User: A tyrosine sits among alanines on a helix of my target, a 4'-phosphopantetheinyl transferase domain-containing protein from Oomycota. How does my nanobody meet that site?

Target: MAPRVFGVGVDVALVSRFERSFARFGERLLRRAFHPTEIAEFYARPSAERATFLASRWAVKEATFKAFQRYRVPFPEIHAVRRGLERPAVPTALPVTEHSKALRLQFSGETEALAKRLRLVEPHVSISHDGDYAVAYVLLQQEVDGELSETMTS

Starting nanobody: EVQLVESGGGLVQPGGSLRLSCTTSTSSKTILAMGWYRQAPGKQRELVASITDTGEKYYADSMKGRFTISRDNARNTVFLEMNNLTTEDTAVYYCNAILLDRGGRLSQYWGQGTQVTVSS

Computed backbone of the complex, before any changes:
Amino acid sequence: MAPRVFGVGVDVALVSRFERSFARFGERLLRRAFHPTEIAEFYARPSAERATFLASRWAVKEATFKAFQRYRVPFPEIHAVRRGLERPAVPTALPVTEHSKALRLQFSGETEALAKRLRLVEPHVSISHDGDYAVAYVLLQQEVDGELSETMTS
Amino acid sequence: EVQLVESGGGLVQPGGSLRLSCTTSTSSKTILAMGWYRQAPGKQRELVASITDTGEKYYADSMKGRFTISRDNARNTVFLEMNNLTTEDTAVYYCNAILLDRGGRLSQYWGQGTQVTVSS
């Protein structure tokens, strides 16, 4: 079985917008739009990094929302965590980063249940930022059981 | 009730080392992050280091390479190893914990602070 692309999303967020929004709304912004794990990470970070963190995670939520296409998933049920990357298995003469982490998308609540029913597998997320901009790209993949479509009769 | 108990501060000579410890007690809340802040006289409280329940660590830039944070999840205890201390590290060090209650409400808690003094 091979997964197919279910949806893709990209979003750009302004860091300065989130600096102003947090100054204005404080914890209400966090509680309404962010997962409790993200809120904890926000406070765990040095204050100088916090606006960039909010902008980047908002871009992830917007990109994810776009990638879900017709399903309207709530932002607090979407978050990203860092996971250690597996050691490269393919030999190469090229340099390899020895210990690295990558962001991985996680769902909670009804979004998690929906993702399981849709058989979404290995969702990917990438973030970049430069100056006042944070960009996120999200790829959702769906496991397709071609064997079931022809050989399984109800 | 949430309580944070710090230990390990004291007086040390420049170049020396200290290990701070903080235990968070709670019967009903989930600990999402713990860490250390410090405040020197006339300065604002600043983050030193923090660690999340998934093991992600954060350091202020000036502490990288000299300070190490770690956590014993079974005992809800966070440790700060401070090496190669200078007089600029003299401050009150406060334990911080970020907890989630069963209703989904997130709160921060602070210890009483422990004095670290670096002096020859």

Expert: Every structure and binding effect here is computed, and none is measured. Numbering runs sequentially along each chain, without an antibody scheme. The tyrosine is target Y43, on the helix that also carries P36, I39, A40, E41 and A44. The nanobody meets this helix with all three CDR loops and some framework, while CDR2 also reaches target R82 and K101 on strands.

User: The first round is L32T in CDR1, where the leucine rests on target P36 and A40. What happens?

Expert: It is predicted to bind worse than the start, with no reliable pose. Threonine is shorter and more polar, so it probably covers that nonpolar patch less well.

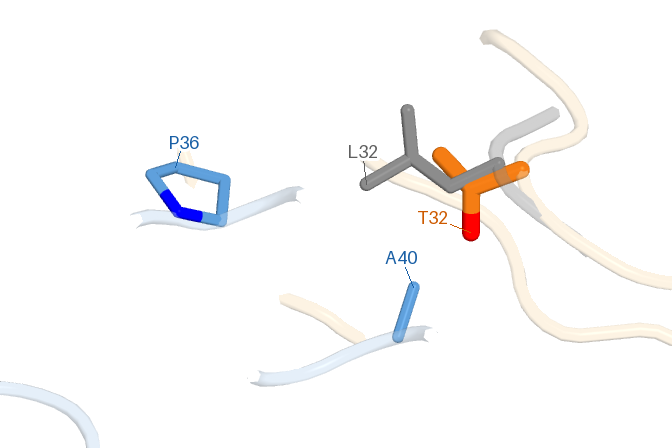
L32T beside target P36 and A40, with the old side chain gray, the new one orange and target residues blue. In every panel, a dashed line is a polar contact in that particular model; only those that persist from model to model count as bonds in the text.

User: What about Y59L with R105Y? Y59 in CDR2 grazes target P46, and R105 in CDR3 has no stable contact.

Expert: This pair is predicted to bind far worse, and its placement is uncertain. Such meagre starting contacts don't explain the loss.

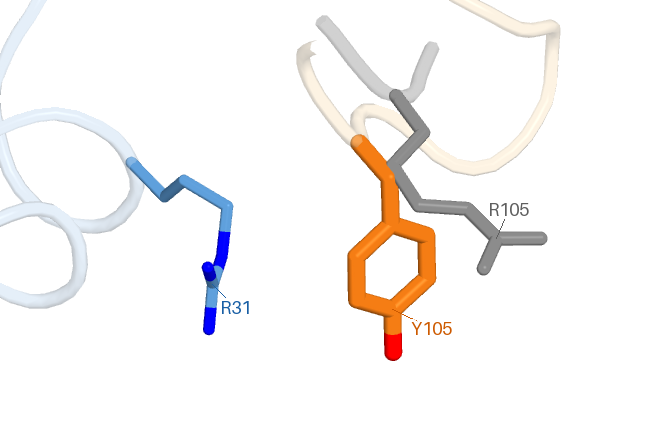
R105Y near target R31.

User: Next come T52V, Y58M and L106H. In CDR2, T52 brushes target A44, while Y58 hydrogen-bonds to target E41 and lies against E41, A44 and R45. L106 in CDR3 touches target I39.

Expert: The variant is predicted to bind far worse, without a dependable pose. Methionine lacks tyrosine's ring and hydroxyl, and histidine brings polarity to a greasy contact. Either could be responsible.

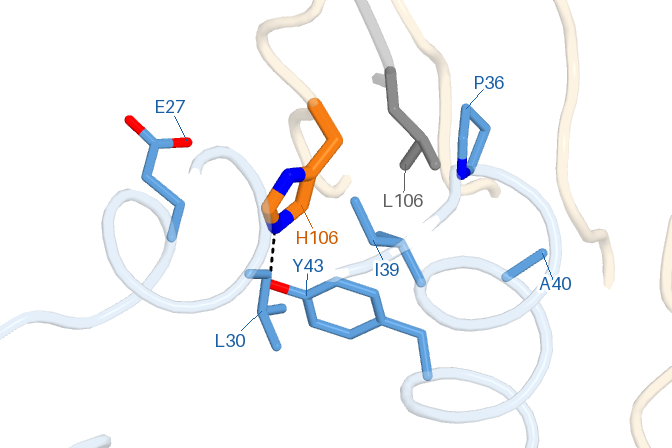
L106H with target E27, L30, P36, I39, A40 and Y43.

User: And E56D with R105D? E56 in CDR2 leans on target R82 and forms a salt bridge with target K101, while R105 has no regular partner.

Expert: Together they are predicted to bind far worse, leaving the pose unresolved. Aspartate keeps the charge at 56 but may fall short of the lysine. The charge reversal at 105 could also matter.

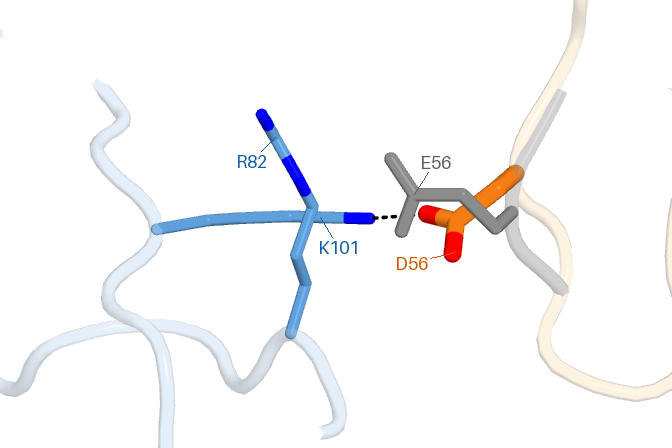
E56D beside target R82 and K101.

User: Suppose we combine L32Q, S50I and R105K. L32 covers target P36 and A40, and R105 is unengaged. S50 in CDR2 sits against target A44 and hydrogen-bonds to its backbone.

Expert: That combination is predicted to bind far worse, with no trustworthy pose. Isoleucine's side chain cannot make the hydrogen bond, and glutamine puts a polar group on a nonpolar patch, so both are plausible causes.

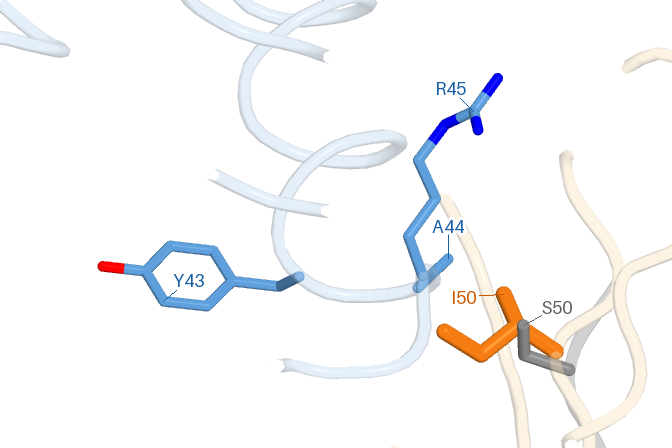
S50I, overlaid on the earlier pose, with target Y43, A44 and R45.

User: How about A33V alone? This CDR1 alanine only skims target A40 and A44.

Expert: It is predicted to bind better and becomes the current lead. Valine packs against both alanines, whose small side chains probably leave room for its extra methyl groups. Binder T52 gains contact with target A40 as I98 loses it, and binder L106 reaches target E27 and Y43.

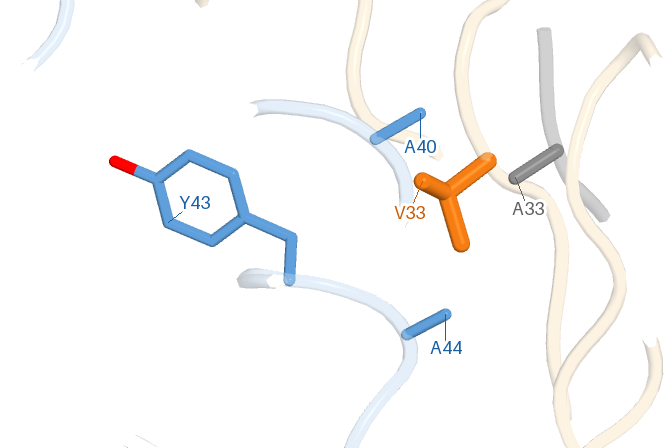
A33V with target A40, Y43 and A44.

User: On that lead, try S50Y, Y58E and L100F. S50 bonds to the backbone of target A44, Y58 lies on target A44 and R45, and L100 in CDR3 meets target P36.

Expert: The trio is predicted to bind worse, and the pose shifts. Y50 now rests on target T37, A40 and E41, E58 forms a salt bridge with target R83, and F100 meets target R31. These gains apparently don't repay the lost backbone bond and packing, including that of V33 on target A44.

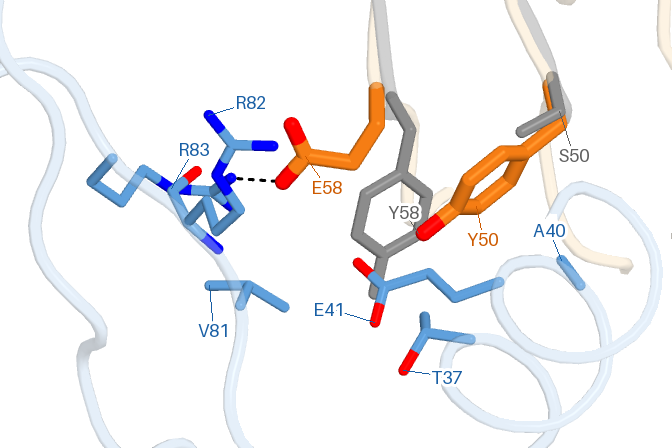
S50Y and Y58E, with the old binder overlaid on the new pose, near target T37, A40, E41 and R83.

User: What does G104N do? The CDR3 glycine lightly touches target R31.

Expert: It is predicted to bind about the same, so the lead stays. Asparagine also just brushes target R31, which suggests room for a side chain but little for it to grip.

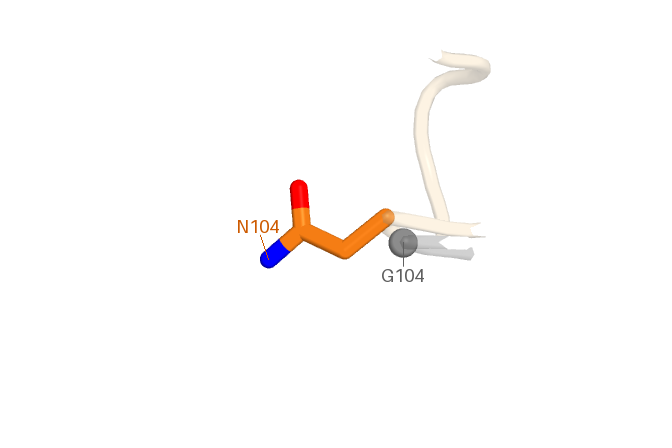
G104N, with no target residue close enough to draw.

User: Now take G104N with T54D and Q108F. G104 grazes target R31, while T54 in CDR2 and Q108 in CDR3 have no lasting contacts.

Expert: This set is predicted to bind better, and all three swaps join A33V in the current lead. In a shifted pose, D54 forms a salt bridge with target R82 and a backbone hydrogen bond with target K101. F108 packs against target Y43, N104 skims target P36, and Y58 gains a hydrogen bond to target R45. Since G104N alone was neutral, the new charge pair and aromatic contact are likelier causes, though neither is isolated.

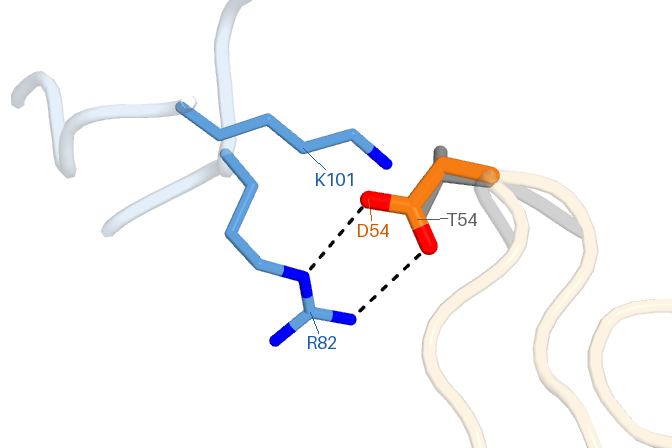
T54D, with the old binder overlaid on the new pose, beside target R82 and K101.

User: What of S50R with Y59H? S50 still bonds to the backbone of target A44, and Y59 brushes target P46.

Expert: The pair is predicted to bind far worse, and no pose is convincing. Arginine may be too long for a spot so close to the helix backbone, although histidine's share is unknown.

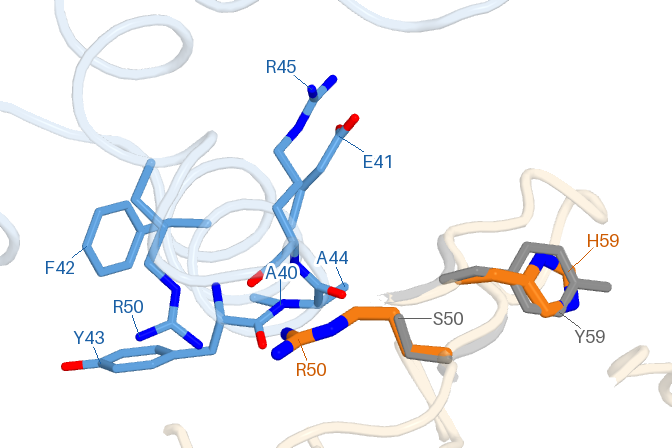
S50R and Y59H, overlaid on the earlier pose, around target Y43, A44 and R45.

User: In CDR3, consider L106P and F108W. L106 covers target P36 and I39, and F108 rests on target Y43.

Expert: With these, the nanobody is predicted to bind far worse and cannot be placed reliably. Proline shortens the side chain and constrains the loop, while tryptophan may crowd the target's tyrosine.

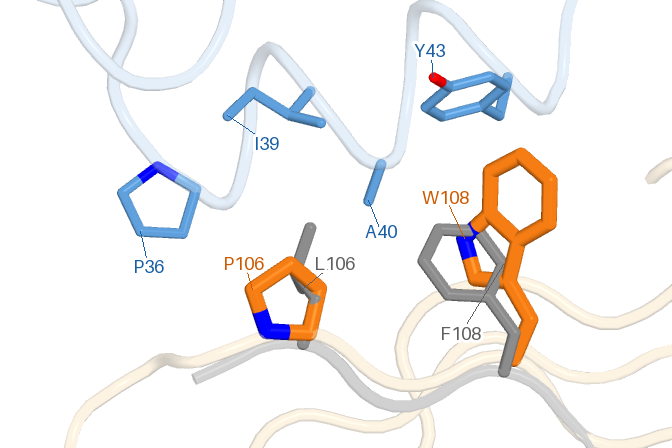
L106P and F108W, overlaid on the earlier pose, with target P36, I39, A40 and Y43.

User: And S28G with F108R? S28 in CDR1 makes no consistent contact, and F108 lies on target Y43.

Expert: This variant is predicted to bind about as well as the lead, which is kept. G28 stays unengaged, R108 also packs against target Y43, and framework Y37 regains a hydrogen bond to that residue's backbone. Arginine's long chain and flat tip can lie along a ring, so 108 seems not to require an aromatic.

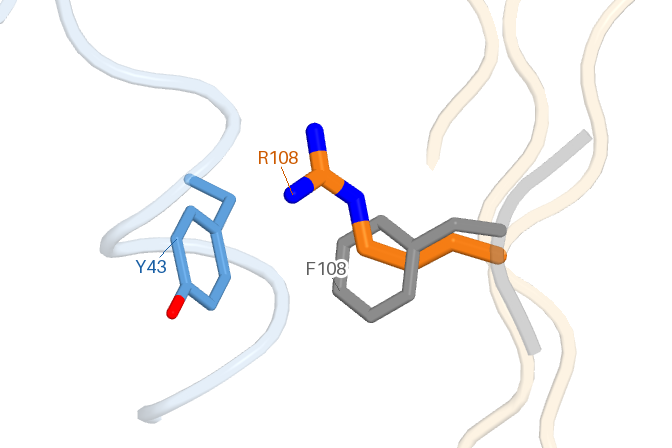
F108R beside target Y43.

User: How do G55R and Y58D fare? G55 in CDR2 has no steady partner. Y58 hydrogen-bonds to target E41 and R45 and packs against A44 and R45.

Expert: They are predicted to bind far worse, with the pose in doubt. Aspartate gives up the ring and puts negative charge near target E41. Arginine at 55 might also be unwelcome near target R82 and K101.

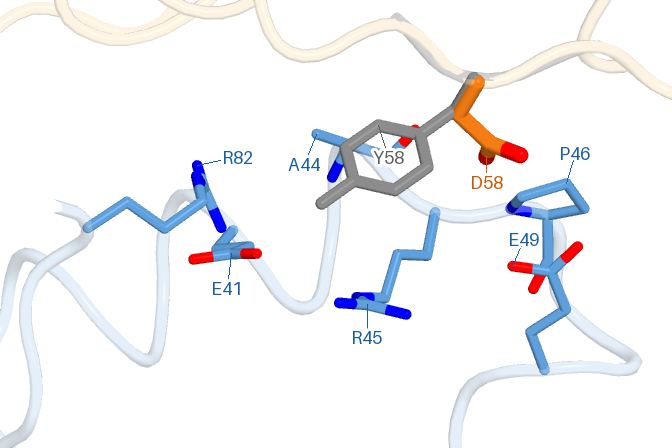
Y58D, overlaid on the earlier pose, with target E41, A44, R45 and R82.

User: What about S50N with G55Y? S50 touches target A44 and bonds to its backbone, while G55 has no stable contact.

Expert: This design is predicted to bind better, so both swaps enter the current lead. N50 keeps the packing and backbone bond at target A44, as a compact hydrogen-bond donor can, and Y55 finds no steady partner. The contacts don't explain the gain or show which swap supplies it.

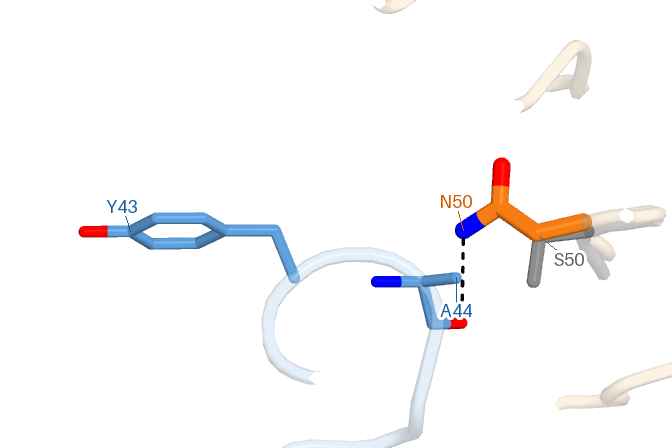
S50N beside target Y43 and A44.

User: Then take V33E and D54W. V33 sits on target A40 and A44. D54 now forms salt bridges with target R82 and K101, plus a backbone hydrogen bond with K101.

Expert: The result is predicted to bind far worse, with no credible pose. Glutamate would press a charge against the alanines, and tryptophan cannot form salt bridges. Either could be costly.

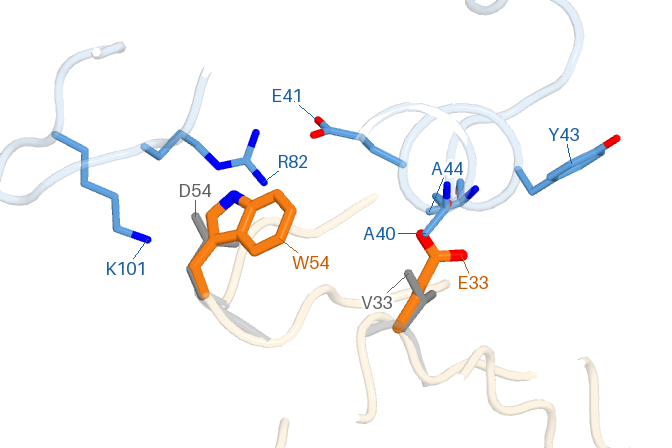
V33E and D54W, overlaid on the earlier pose, with target A40, A44, R82 and K101.

User: And Y59F, I98P and F108H? Y59 grazes target P46, I98 in CDR3 meets target A40, and F108 rests on target Y43.

Expert: These are predicted to bind far worse. F59 still grazes P46, but neither P98 nor H108 holds a contact. L106 trades target P36, I39 and A40 for Y43, and L100 picks up target I39. Proline may distort CDR3 and disrupt its packing along the helix.

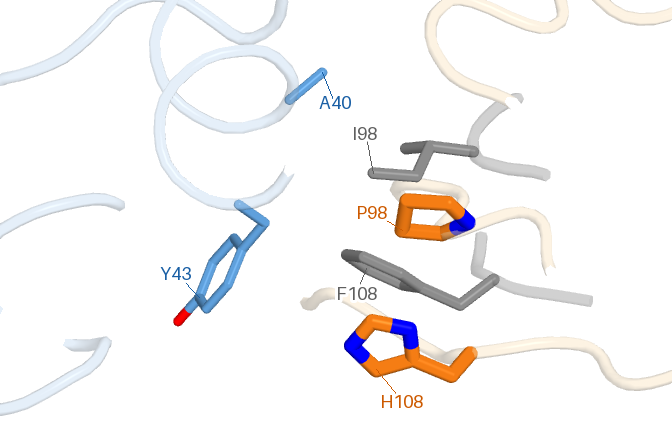
I98P and F108H with target A40 and Y43.

User: What happens with L100P and L106F? L100 touches target P36, and L106 spans target P36, I39 and A40.

Expert: This variant is predicted to bind far worse, and its pose is unsettled. Both replacements are nonpolar, so shape is the likely problem: proline restricts the backbone, and a rigid ring may not fit where leucine does.

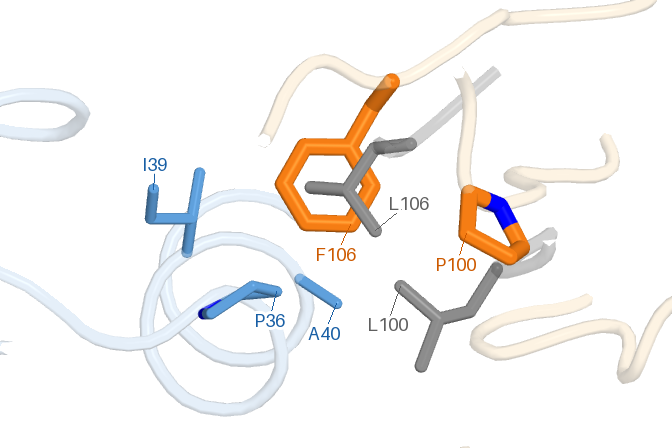
L100P and L106F with target P36, I39 and A40.

User: Which design is best overall, and what does this target want?

Expert: The best carries A33V, S50N, T54D, G55Y, G104N and Q108F. It is predicted to bind far better than the start, with a confidently modelled interface.

Final nanobody: EVQLVESGGGLVQPGGSLRLSCTTSTSSKTILVMGWYRQAPGKQRELVANITDDYEKYYADSMKGRFTISRDNARNTVFLEMNNLTTEDTAVYYCNAILLDRGNRLSFYWGQGTQVTVSS

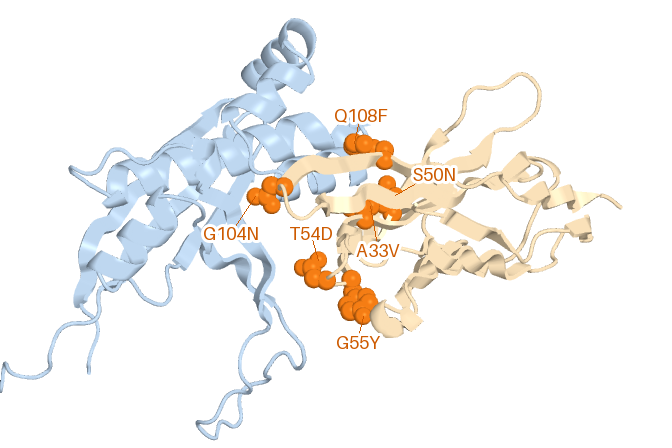
The whole final complex, with the target pale blue, the binder pale orange and side chains that differ from the start as orange spheres.

The predictions favor aliphatic side chains along the target's helix. Binder V33 fits against target A40 and A44, while L32, I98, L100 and L106 together cover target P36, T37, I39 and A40. Phenylalanine at 108 suits target Y43, and arginine appears tolerable there.

In CDR2, they favor a compact hydrogen-bond donor at 50 for the backbone of target A44, and tyrosine at 58 for target E41 and R45. The acidic D54 and E56 complement the target's basic patch of R82 and K101.

They disfavor polar or charged residues at 32 and 33, bulk at 50, replacing Y58, altering the acidic pair, and proline at 98, 100 or 106. Only L32T tests one of these alone, so the other warnings are inferences from combined swaps.